The target is an AbrB/MazE/SpoVT family DNA-binding domain-containing protein from Thermoprotei, and the binder is a nanobody. The site poses a chemical problem: isoleucines and prolines offer greasy surface to cover, but acidic side chains and an arginine sit close by. How can one binder bury the first and still satisfy the second? Every structure and every outcome below is computed, not measured, so whether any of these designs really binds is unknown.

Target sequence: MEYIVSTRAEVVKLMSRLSNTLKCGERVEVFLTNEELITIVPPEAISKGLSLIDAYESSGGIVVVIENRFSRCSNV

Starting nanobody, the first parent sequence: QVQLVESGGGLVQPGGSLRLSCAASGFTSSNYVIAWFRQAPGKEREGVSWLNLNGGTPTYVDSVKDRFTISRHNANNTVYLQMNMLKPEDTAIYYCAAFPIGRLGGYYDIEEYWGQGTQVTVSS

Co-folded model of the target and the binder:
């Protein structure tokens, strides 16, 4: 699954959505069209119980891999 | 090795102010974020404010906007959180965190460091 974000606001909105929709341990790839977004993702993800587990260059941008490690993960 | 040391916590009356400091050392990356998080008893840790040390606009969560100000002094070694108009719900352990971002062969090495925390208590 691929998501594309180009702004800070889009990162914030996506992290909130993923916190509510990703199953425990589930991962998604997110494409950042702007290199400066790499500094925004870690604190936003962590604040929502998500983790950034990988990041690499691809197709002129950055792919980050986000995992739900903590949100709605009780009893598992 | 990155080390983060928080200071400036304490007991203050509602409406009062405190200034937290985060002394950061050991960075080899020029691209990193310093953040303040807090955790109240019985609650999950939450973000408060953060700043990319290469520039950019600081971020604040809505509950502290216009009351807290994040800043840094003299070439990025110390980050401050000025907390004004404090409320009892601001009572928490405040943590400094750093997210150095390195680049290696087409990959990003993103690390996560935490300080030990400083207690802020707002009590009437």
């Amino acid at each position: 699954m691929e998501y594309i974000v180009s702004t800070r606001a889009e990162v914030v909105k996506l992290m909130s959505r993923l916190s509510n929709t990703l199953k425990c341990g589930e991962r998604v790839e997110v494409f950042l069209t702007n290199e400066e977004l790499i500094t925004i993702v870690p604190p936003e993800a962590i604040s929502k119980g998500l983790s950034l587990i990988d990041a690499y260059e691809s197709s002129g941008g950055i792919v980050v891999v986000i995992e739900n490690r903590f949100s709605r993960c009780s009893n598992v | 090795q990155v080390q983060l040391v928080e200071s400036g916590g304490g007991l203050v009356q509602p409406g009062g102010s405190l200034r937290l400091s985060c002394a950061a050392s050991g960075f080899t990356s020029s691209n990193y974020v310093i953040a303040w998080f807090r955790q109240a008893p019985g609650k999950e840790r939450e973000g408060v404010s953060w700043l990319n040390l290469n520039g950019g606009t600081p971020t604040y969560v809505d509950s502290v906007k216009d009351r807290f100000t994040i800043s840094r002094h003299n070439a990025n070694n110390t980050v401050y959180l000025q907390m004004n108009m404090l409320k009892p719900e601001d009572t928490a352990i405040y943590y400094c965190a750093a997210f150095p971002i390195g680049r290696l062969g087409g990959y990003y090495d993103i690390e996560e460091y935490w300080g030990q925390g400083t207690q802020v208590t707002v009590s009437s």

Residues are counted sequentially along each chain, not by an antibody numbering scheme. In each problem, a mutant is compared with the current parent sequence, and it becomes the new parent only if it is predicted to do better.

## R103K + Y107R

Both changes sit in the binder's CDR3. In the parent sequence, R103 forms salt bridges with the target's E35 and E57, while Y107 packs against the target's Y56. What happens when one basic residue replaces another at 103 and a tyrosine becomes basic at 107?

Prediction: binding is stronger, and this mutant becomes the parent sequence. K103 keeps both salt bridges and also packs on E57. R107 forms a salt bridge with the target's D54. A likely reason is the added positive charge facing an acidic patch, though the two changes are not tested apart.

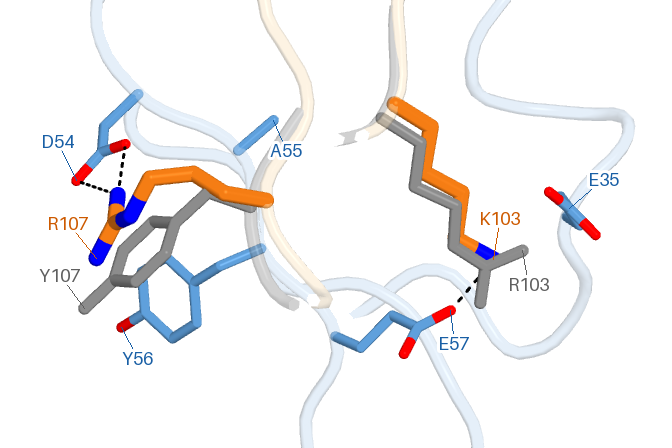
Close-up of R103K + Y107R, with target residues E35, D54, A55, Y56 and E57. Only one of the repeated predictions is pictured each time, with dashes for its possible hydrogen bonds; the text goes by what most predictions agree on, which may be fewer bonds.

## Y108R

Y108, also in CDR3, packs on the target's I38, A55 and I62, hydrogen-bonds to E35, and pairs backbone to backbone with A55. Can arginine, long and positively charged, take its place?

Prediction: the mutant is far less likely to bind, by the model, and the parent sequence stands. No trustworthy placement emerges, so there are no new contacts to read. Presumably a charged side chain is a poor substitute for an aromatic ring among I38, A55 and I62, even with E35 nearby.

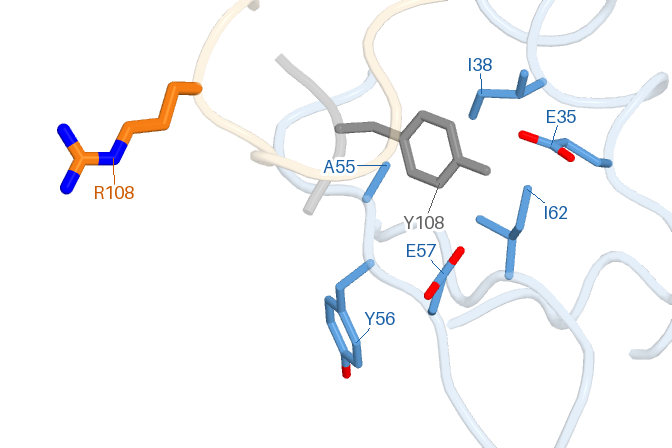
Close-up of Y108R, laid onto the earlier design's pose, with target residues E35, I38, A55, Y56, E57 and I62.

## I110V + E112I

Near the end of CDR3, I110 packs on the target's I38, P42 and L52, and E112 lies against the target's I46. What follows from trimming the first side chain and making the second greasy?

Prediction: the pair is expected to help, and both changes are carried forward. V110 now packs on L52, I53 and D54, and I112 still covers I46. Elsewhere, the backbone of the binder's G47 hydrogen-bonds to S47, and the W50 side chain to the backbone of T39; the hydrogen bond from T59 to R8 is lost, leaving only packing. Isoleucine probably suits I46 better than a charged glutamate does, but the gain belongs to the pair.

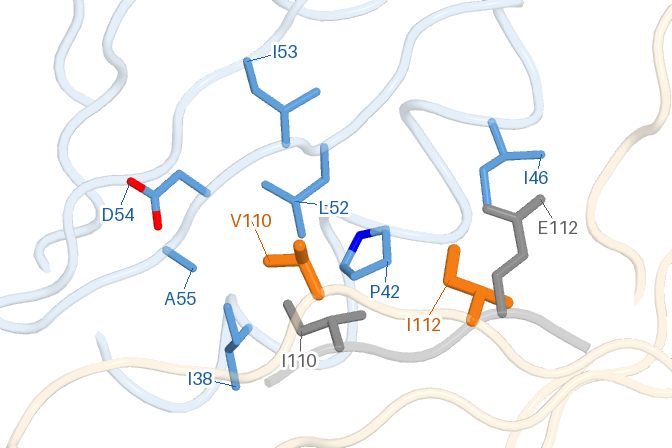
Close-up of I110V + E112I, with target residues I38, P42, I46, L52, I53, D54 and A55.

## T59D

In CDR2, T59 packs on the target's R8. Would an acidic side chain, opposite in charge to that arginine, do more?

Prediction: binding is far weaker, so the parent keeps T59. D59 does form the salt bridge with R8, but the hydrogen bonds from G47 to S47 and from W50 to T39 disappear. The new ion pair evidently does not make up for what changes around it, although the contacts alone do not prove why.

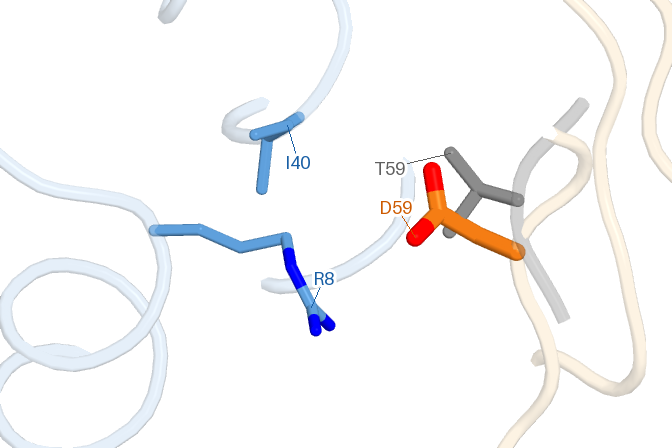
Close-up of T59D, with target residues R8 and I40.

## W50L + R107G

The CDR2 residue W50 hydrogen-bonds to the backbone of the target's T39 and packs on P43 and E44. In CDR3, R107 holds its salt bridge with D54 and packs on Y56. What if both side chains shrink, one to leucine and one to glycine?

Prediction: this mutant is expected to hurt binding badly, and the parent sequence is unchanged. The model finds no reliable pose. Leucine cannot make a side-chain hydrogen bond and glycine cannot make a salt bridge, which may explain the loss; how much each change costs is unknown.

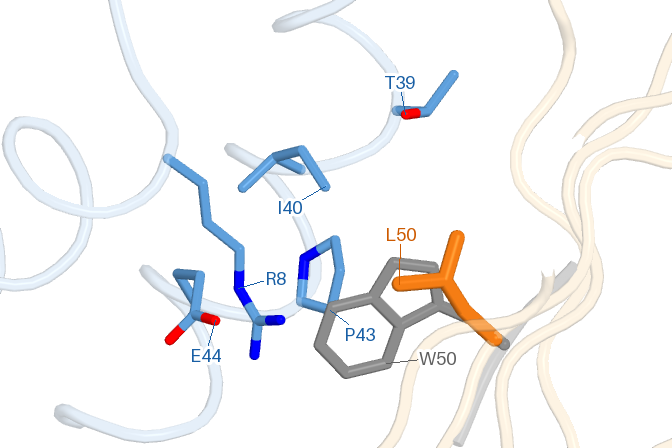
Close-up of W50L, laid onto the earlier design's pose, with target residues R8, T39, I40, P43 and E44.

## G55T

G55, in CDR2, has no lasting contact with the target. Does it matter if threonine, small and polar, replaces it?

Prediction: binding is stronger, and T55 joins the parent sequence. Yet the new side chain makes only a marginal contact with the target's E36. That is too little to explain the gain, so the reason stays open.

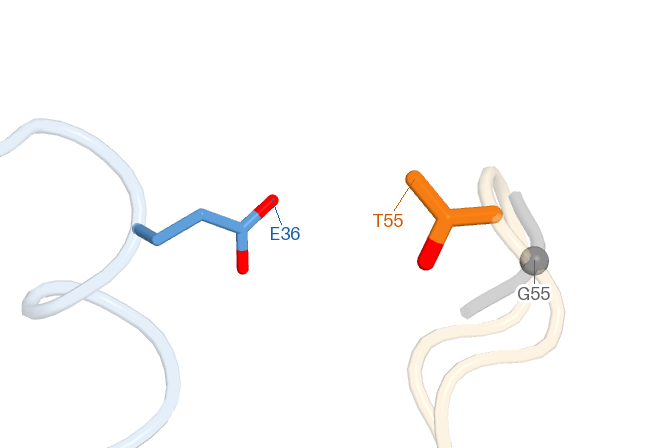
Close-up of G55T, with target residue E36.

## L104I + I112A

Of these two CDR3 residues, L104 has no steady contact with the target, while I112 packs on I46. What is the effect of reshaping the first and cutting the second down to alanine?

Prediction: the mutant is less likely to bind, by the model, and the parent sequence remains. I104 touches nothing steadily, just as L104 did, and A112 no longer reaches I46. The lost greasy cover at 112 is the likelier cause, though the changes were made together.

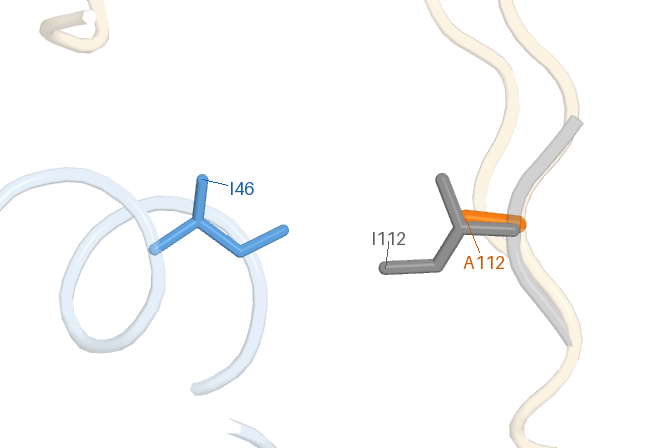
Close-up of I112A, with target residue I46.

## W50F + F99L

W50 hydrogen-bonds to the backbone of the target's T39 and packs on I40 and P43. F99, in CDR3, packs on T39, P42 and P43. Can a smaller aromatic residue at 50 and a non-aromatic one at 99 hold the same ground?

Prediction: binding is much weaker, and neither change is kept. The binder shifts on the target, and F50 and L99 each pack only on P43. The backbone hydrogen bonds from G47 to S47 and from Y60 to R8 are lost as well. Phenylalanine has no side-chain group to replace tryptophan's hydrogen bond, a probable part of the cost.

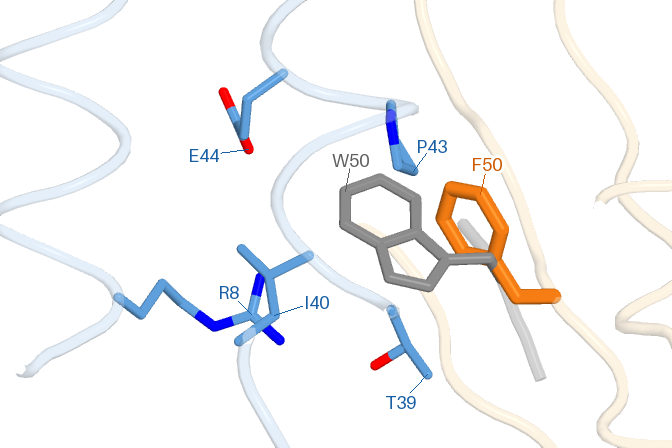
Close-up of W50F, with target residues R8, T39, I40, P43 and E44.

## F99L + K103R

Here F99 again covers T39, P42 and P43, and K103 bridges the target's E35 and E57. Does leucine at 99 fare better when paired with arginine at 103?

Prediction: no; the pair is expected to hurt binding severely, and the parent sequence holds. L99 still packs on both prolines but loses T39. R103 keeps E57 and gives up E35. A smaller, non-aromatic side chain and a missing salt bridge both fit the result, and the two cannot be separated.

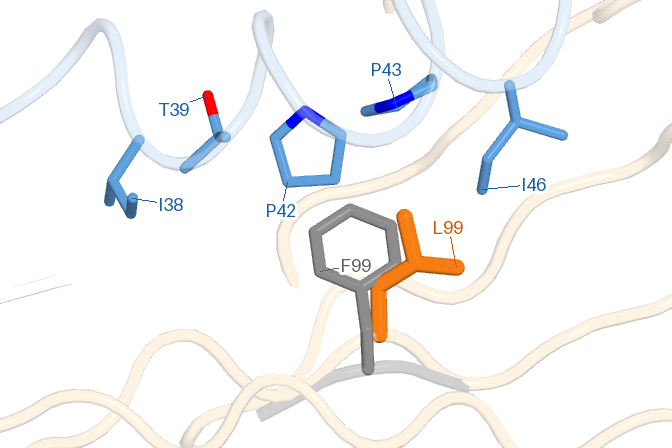
Close-up of F99L, with target residues I38, T39, P42, P43 and I46.

## W50K + K103H

W50 supplies its hydrogen bond to T39 and its packing on I40 and P43; K103 supplies salt bridges to E35 and E57. What if lysine appears at 50 while the lysine at 103 becomes histidine?

Prediction: the mutant is far less likely to bind, by the model, so the parent stays. No dependable pose is found. Lysine lacks tryptophan's broad aromatic surface, which plausibly matters beside I40 and P43, but the histidine may share the blame.

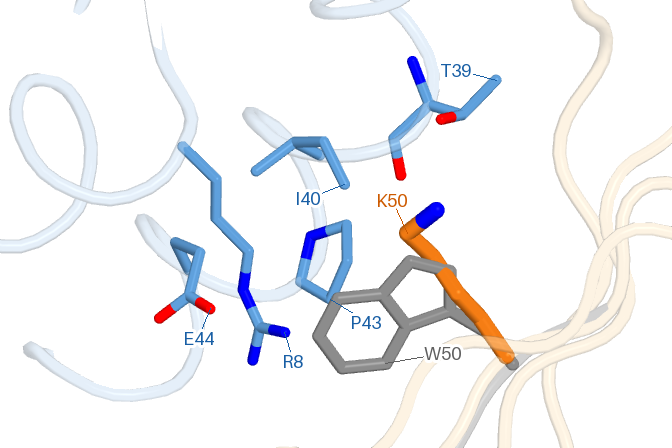
Close-up of W50K, laid onto the earlier design's pose, with target residues R8, T39, I40, P43 and E44.

## F99E

This time F99 changes alone. It packs on the target's T39, P42 and P43. How does an acidic side chain fare there?

Prediction: binding is drastically weaker, and F99 is retained. The interface cannot be placed with confidence. The natural inference is that a negative charge is poorly suited to a surface built largely from prolines.

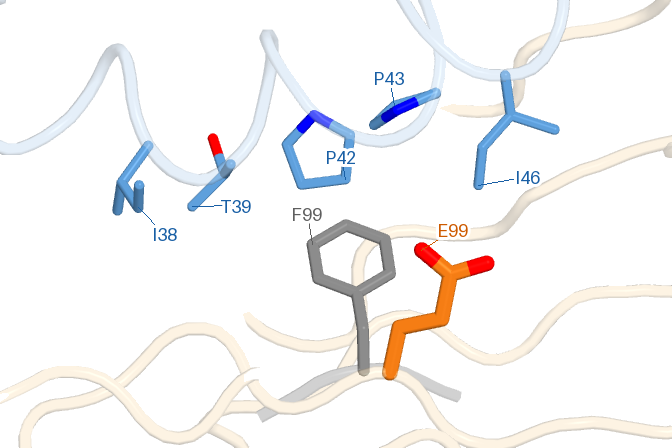
Close-up of F99E, with target residues I38, T39, P42, P43 and I46.

## G106R + V110I

G106, in CDR3, pairs backbone to backbone with the target's E57. V110 packs on L52, I53 and D54. Can 106 carry a large basic side chain while 110 regains its extra carbon?

Prediction: binding is weaker, though not drastically, and the parent sequence survives. Both positions keep their listed contacts. The binder's own E44 gains a hydrogen bond to the backbone of the target's G49, and Y108 adds packing on Y56, but K103 loses its salt bridge with E35 and I112 its packing on I46. Those losses may outweigh the gains; neither change can be singled out.

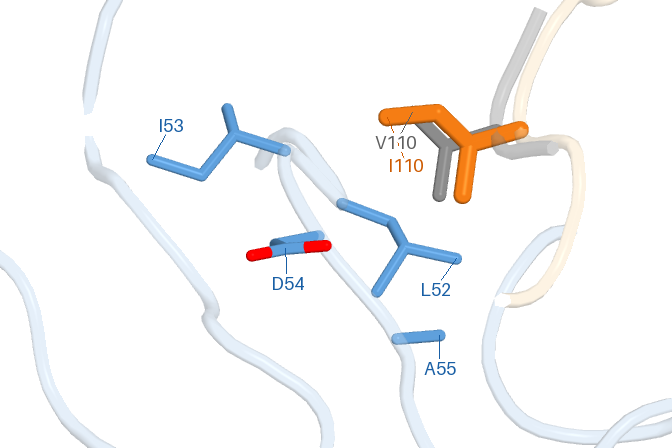
Close-up of V110I, with target residues L52, I53, D54 and A55.

## T59I

T59 packs on the target's R8. If an acid is no help there, is a greasy side chain?

Prediction: this change is expected to hurt binding badly, and threonine stays. I59 only grazes R8 and I40. Isoleucine has no polar group to offer the charged arginine, which may be why it does poorly.

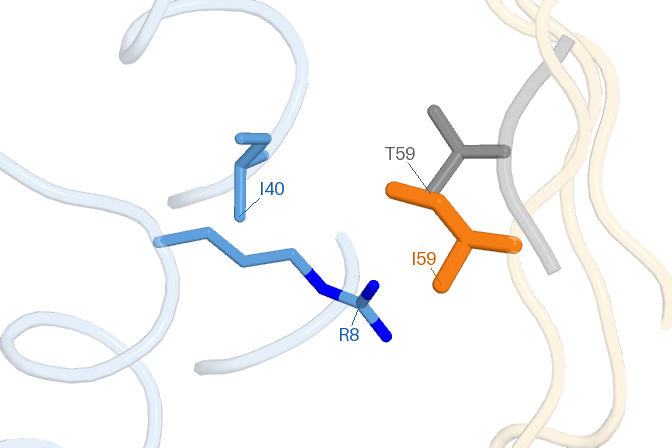
Close-up of T59I, with target residues R8 and I40.

## G106S + Y108V

G106 contributes its backbone pairing with E57. Y108 contributes packing on I38, A55 and I62, a hydrogen bond to E35, and backbone pairing with A55. Would a small residue at 106 and a small greasy one at 108 suffice?

Prediction: the mutant is far less likely to bind, by the model, leaving the parent in place. No firm pose results. Valine is greasy but has neither tyrosine's ring nor its hydroxyl, a likely handicap; the part played by serine is unclear.

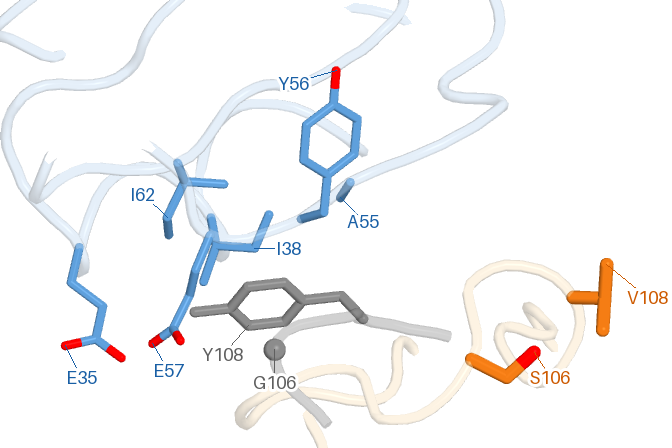
Close-up of G106S + Y108V, laid onto the earlier design's pose, with target residues E35, I38, A55, Y56, E57 and I62.

## F99V + V110Y

F99 covers T39, P42 and P43, and V110 covers L52, I53 and D54. What if the large and small side chains roughly trade places?

Prediction: binding is far weaker, and the parent sequence is kept. The model gives no pose worth reading. Size is the obvious suspect, with too little at 99, too much at 110, or both.

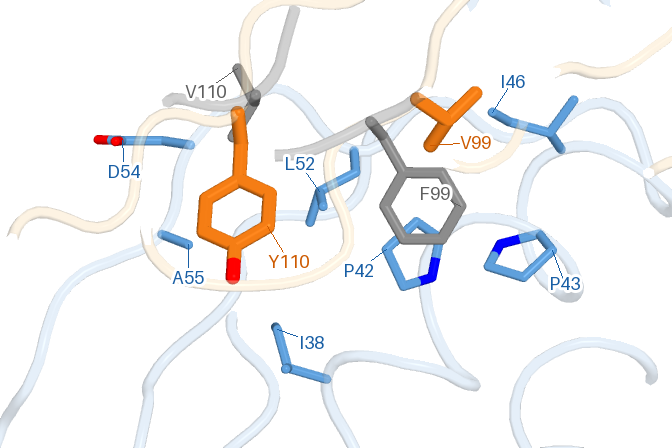
Close-up of F99V + V110Y, with target residues I38, P42, P43, I46, L52, D54 and A55.

## N52D + V110M

N52, in CDR2, lightly touches the target's E36 and T39, while V110 packs on L52, I53 and D54. Can 52 take a negative charge and 110 a longer, flexible side chain?

Prediction: the pair is expected to hurt binding severely, so the parent is unchanged. D52 packs on T39, and M110 on L52, D54 and A55. F99 exchanges T39 for I46, and W50 packs on the target's E44. These modest shifts do not account for so large a drop, though a negative charge near E36 could contribute.

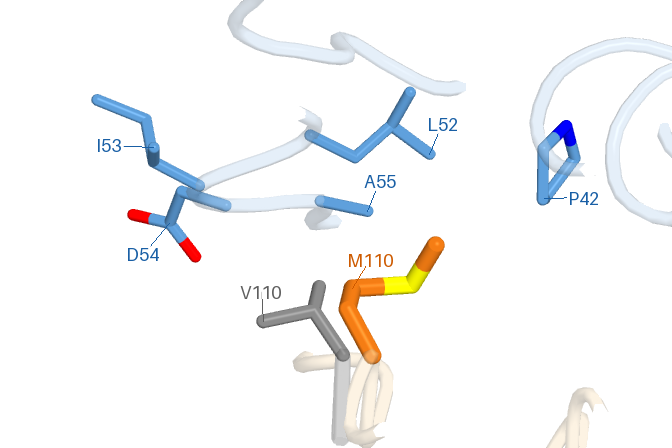
Close-up of V110M, with target residues P42, L52, I53, D54 and A55.

## I101N + Y108F

I101, in CDR3, packs on I38 and T39. Y108 combines packing with its hydrogen bond to E35. Can the site accept a polar residue at 101 and a tyrosine stripped of its hydroxyl at 108?

Prediction: the mutant is much less likely to bind, by the model, and the parent sequence remains. No convincing pose appears. Phenylalanine keeps the ring but cannot hydrogen-bond to E35, while asparagine is a polar partner for I38; either could be costly.

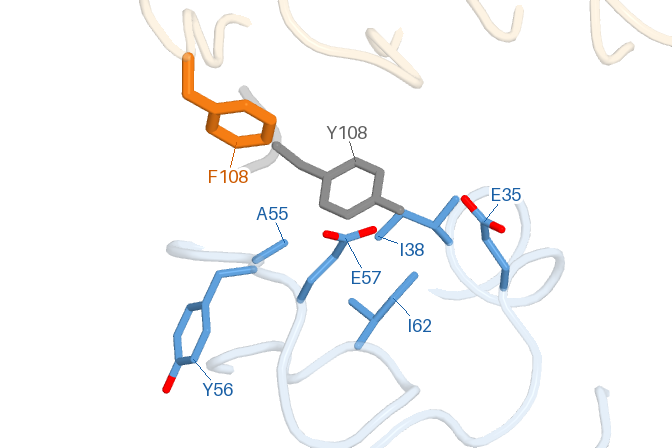
Close-up of Y108F, laid onto the earlier design's pose, with target residues E35, I38, A55, Y56, E57 and I62.

## G106L + Y108D

G106 pairs through its backbone with E57, and Y108 has its packing, its hydrogen bond to E35 and its backbone pairing with A55. What do a bulky greasy residue at 106 and an acid at 108 do?

Prediction: binding is far weaker, and both changes are dropped. Again the model cannot settle the complex. Aspartate brings a negative charge close to the target's E35 and loses the ring, a plausible double penalty, but leucine's share is unknown.

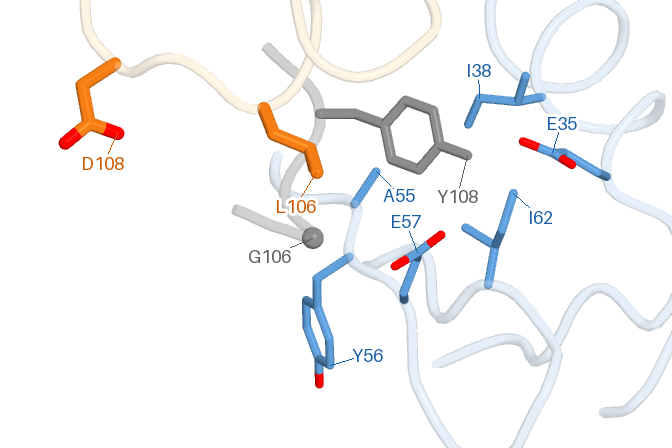
Close-up of G106L + Y108D, laid onto the earlier design's pose, with target residues E35, I38, A55, Y56, E57 and I62.

## I101T + Y108K

I101 packs on I38 and T39, and Y108 makes the contacts just described. Could threonine at 101 and a positive charge at 108, facing E35, work instead?

Prediction: the pair is expected to hurt binding greatly, and the parent sequence stands. The binder adopts a different pose, in which T101 packs on T39 and K108 has no steady contact with the target. Lysine's charge apparently cannot stand in for tyrosine's ring, although threonine changed too.

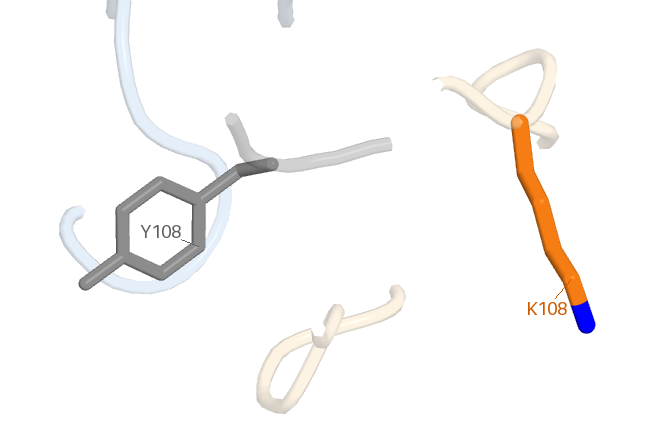
Close-up of Y108K, with the old binder laid onto the new pose; no target residue is close enough to be drawn.

## The best design

The last parent sequence is the overall best. It carries R103K, Y107R, I110V, E112I and G55T, and its predicted binding is far stronger than the starting design's.

Best design: QVQLVESGGGLVQPGGSLRLSCAASGFTSSNYVIAWFRQAPGKEREGVSWLNLNTGTPTYVDSVKDRFTISRHNANNTVYLQMNMLKPEDTAIYYCAAFPIGKLGGRYDVEIYWGQGTQVTVSS

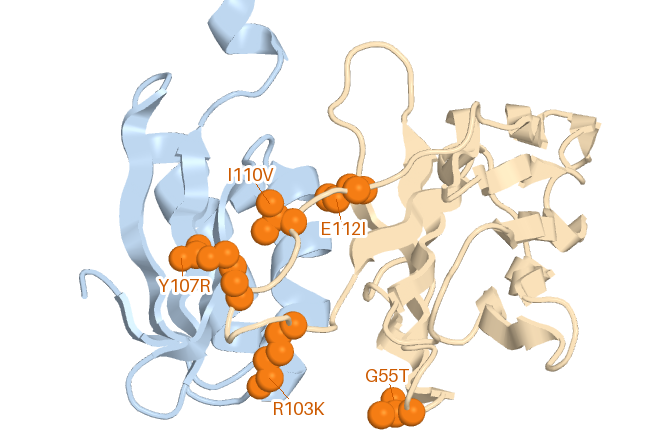
The whole final complex, target pale blue and binder pale orange, with the side chains that differ from the start as orange spheres.

## What this target wants from a binder

The predictions favor a large aromatic residue at 99, over T39, P42 and P43; glutamate alone there is heavily penalized, and leucine and valine fail in combinations. They favor tyrosine at 108, which joins a ring to a hydrogen bond with E35. Arginine alone fails there, and every other replacement fails alongside a second change. Tryptophan at 50 also looks valuable, though it is never tested alone.

Basic residues at 103 and 107 suit the acids E35, E57 and D54. Lysine at 103 appears in the best design, but its edge over arginine is not isolated. At 59, next to R8, small polar threonine is preferred to both aspartate and isoleucine, so matching charges is no guarantee of success.

At 110, compact valine is the safest choice, and at 112, a greasy side chain that reaches I46; the evidence for both comes from paired changes. Threonine at 55 helps for reasons the contacts do not show. What to avoid, then, is charge on the greasy surface, lost aromatic rings at 99 and 108, and trading an established network for one new salt bridge.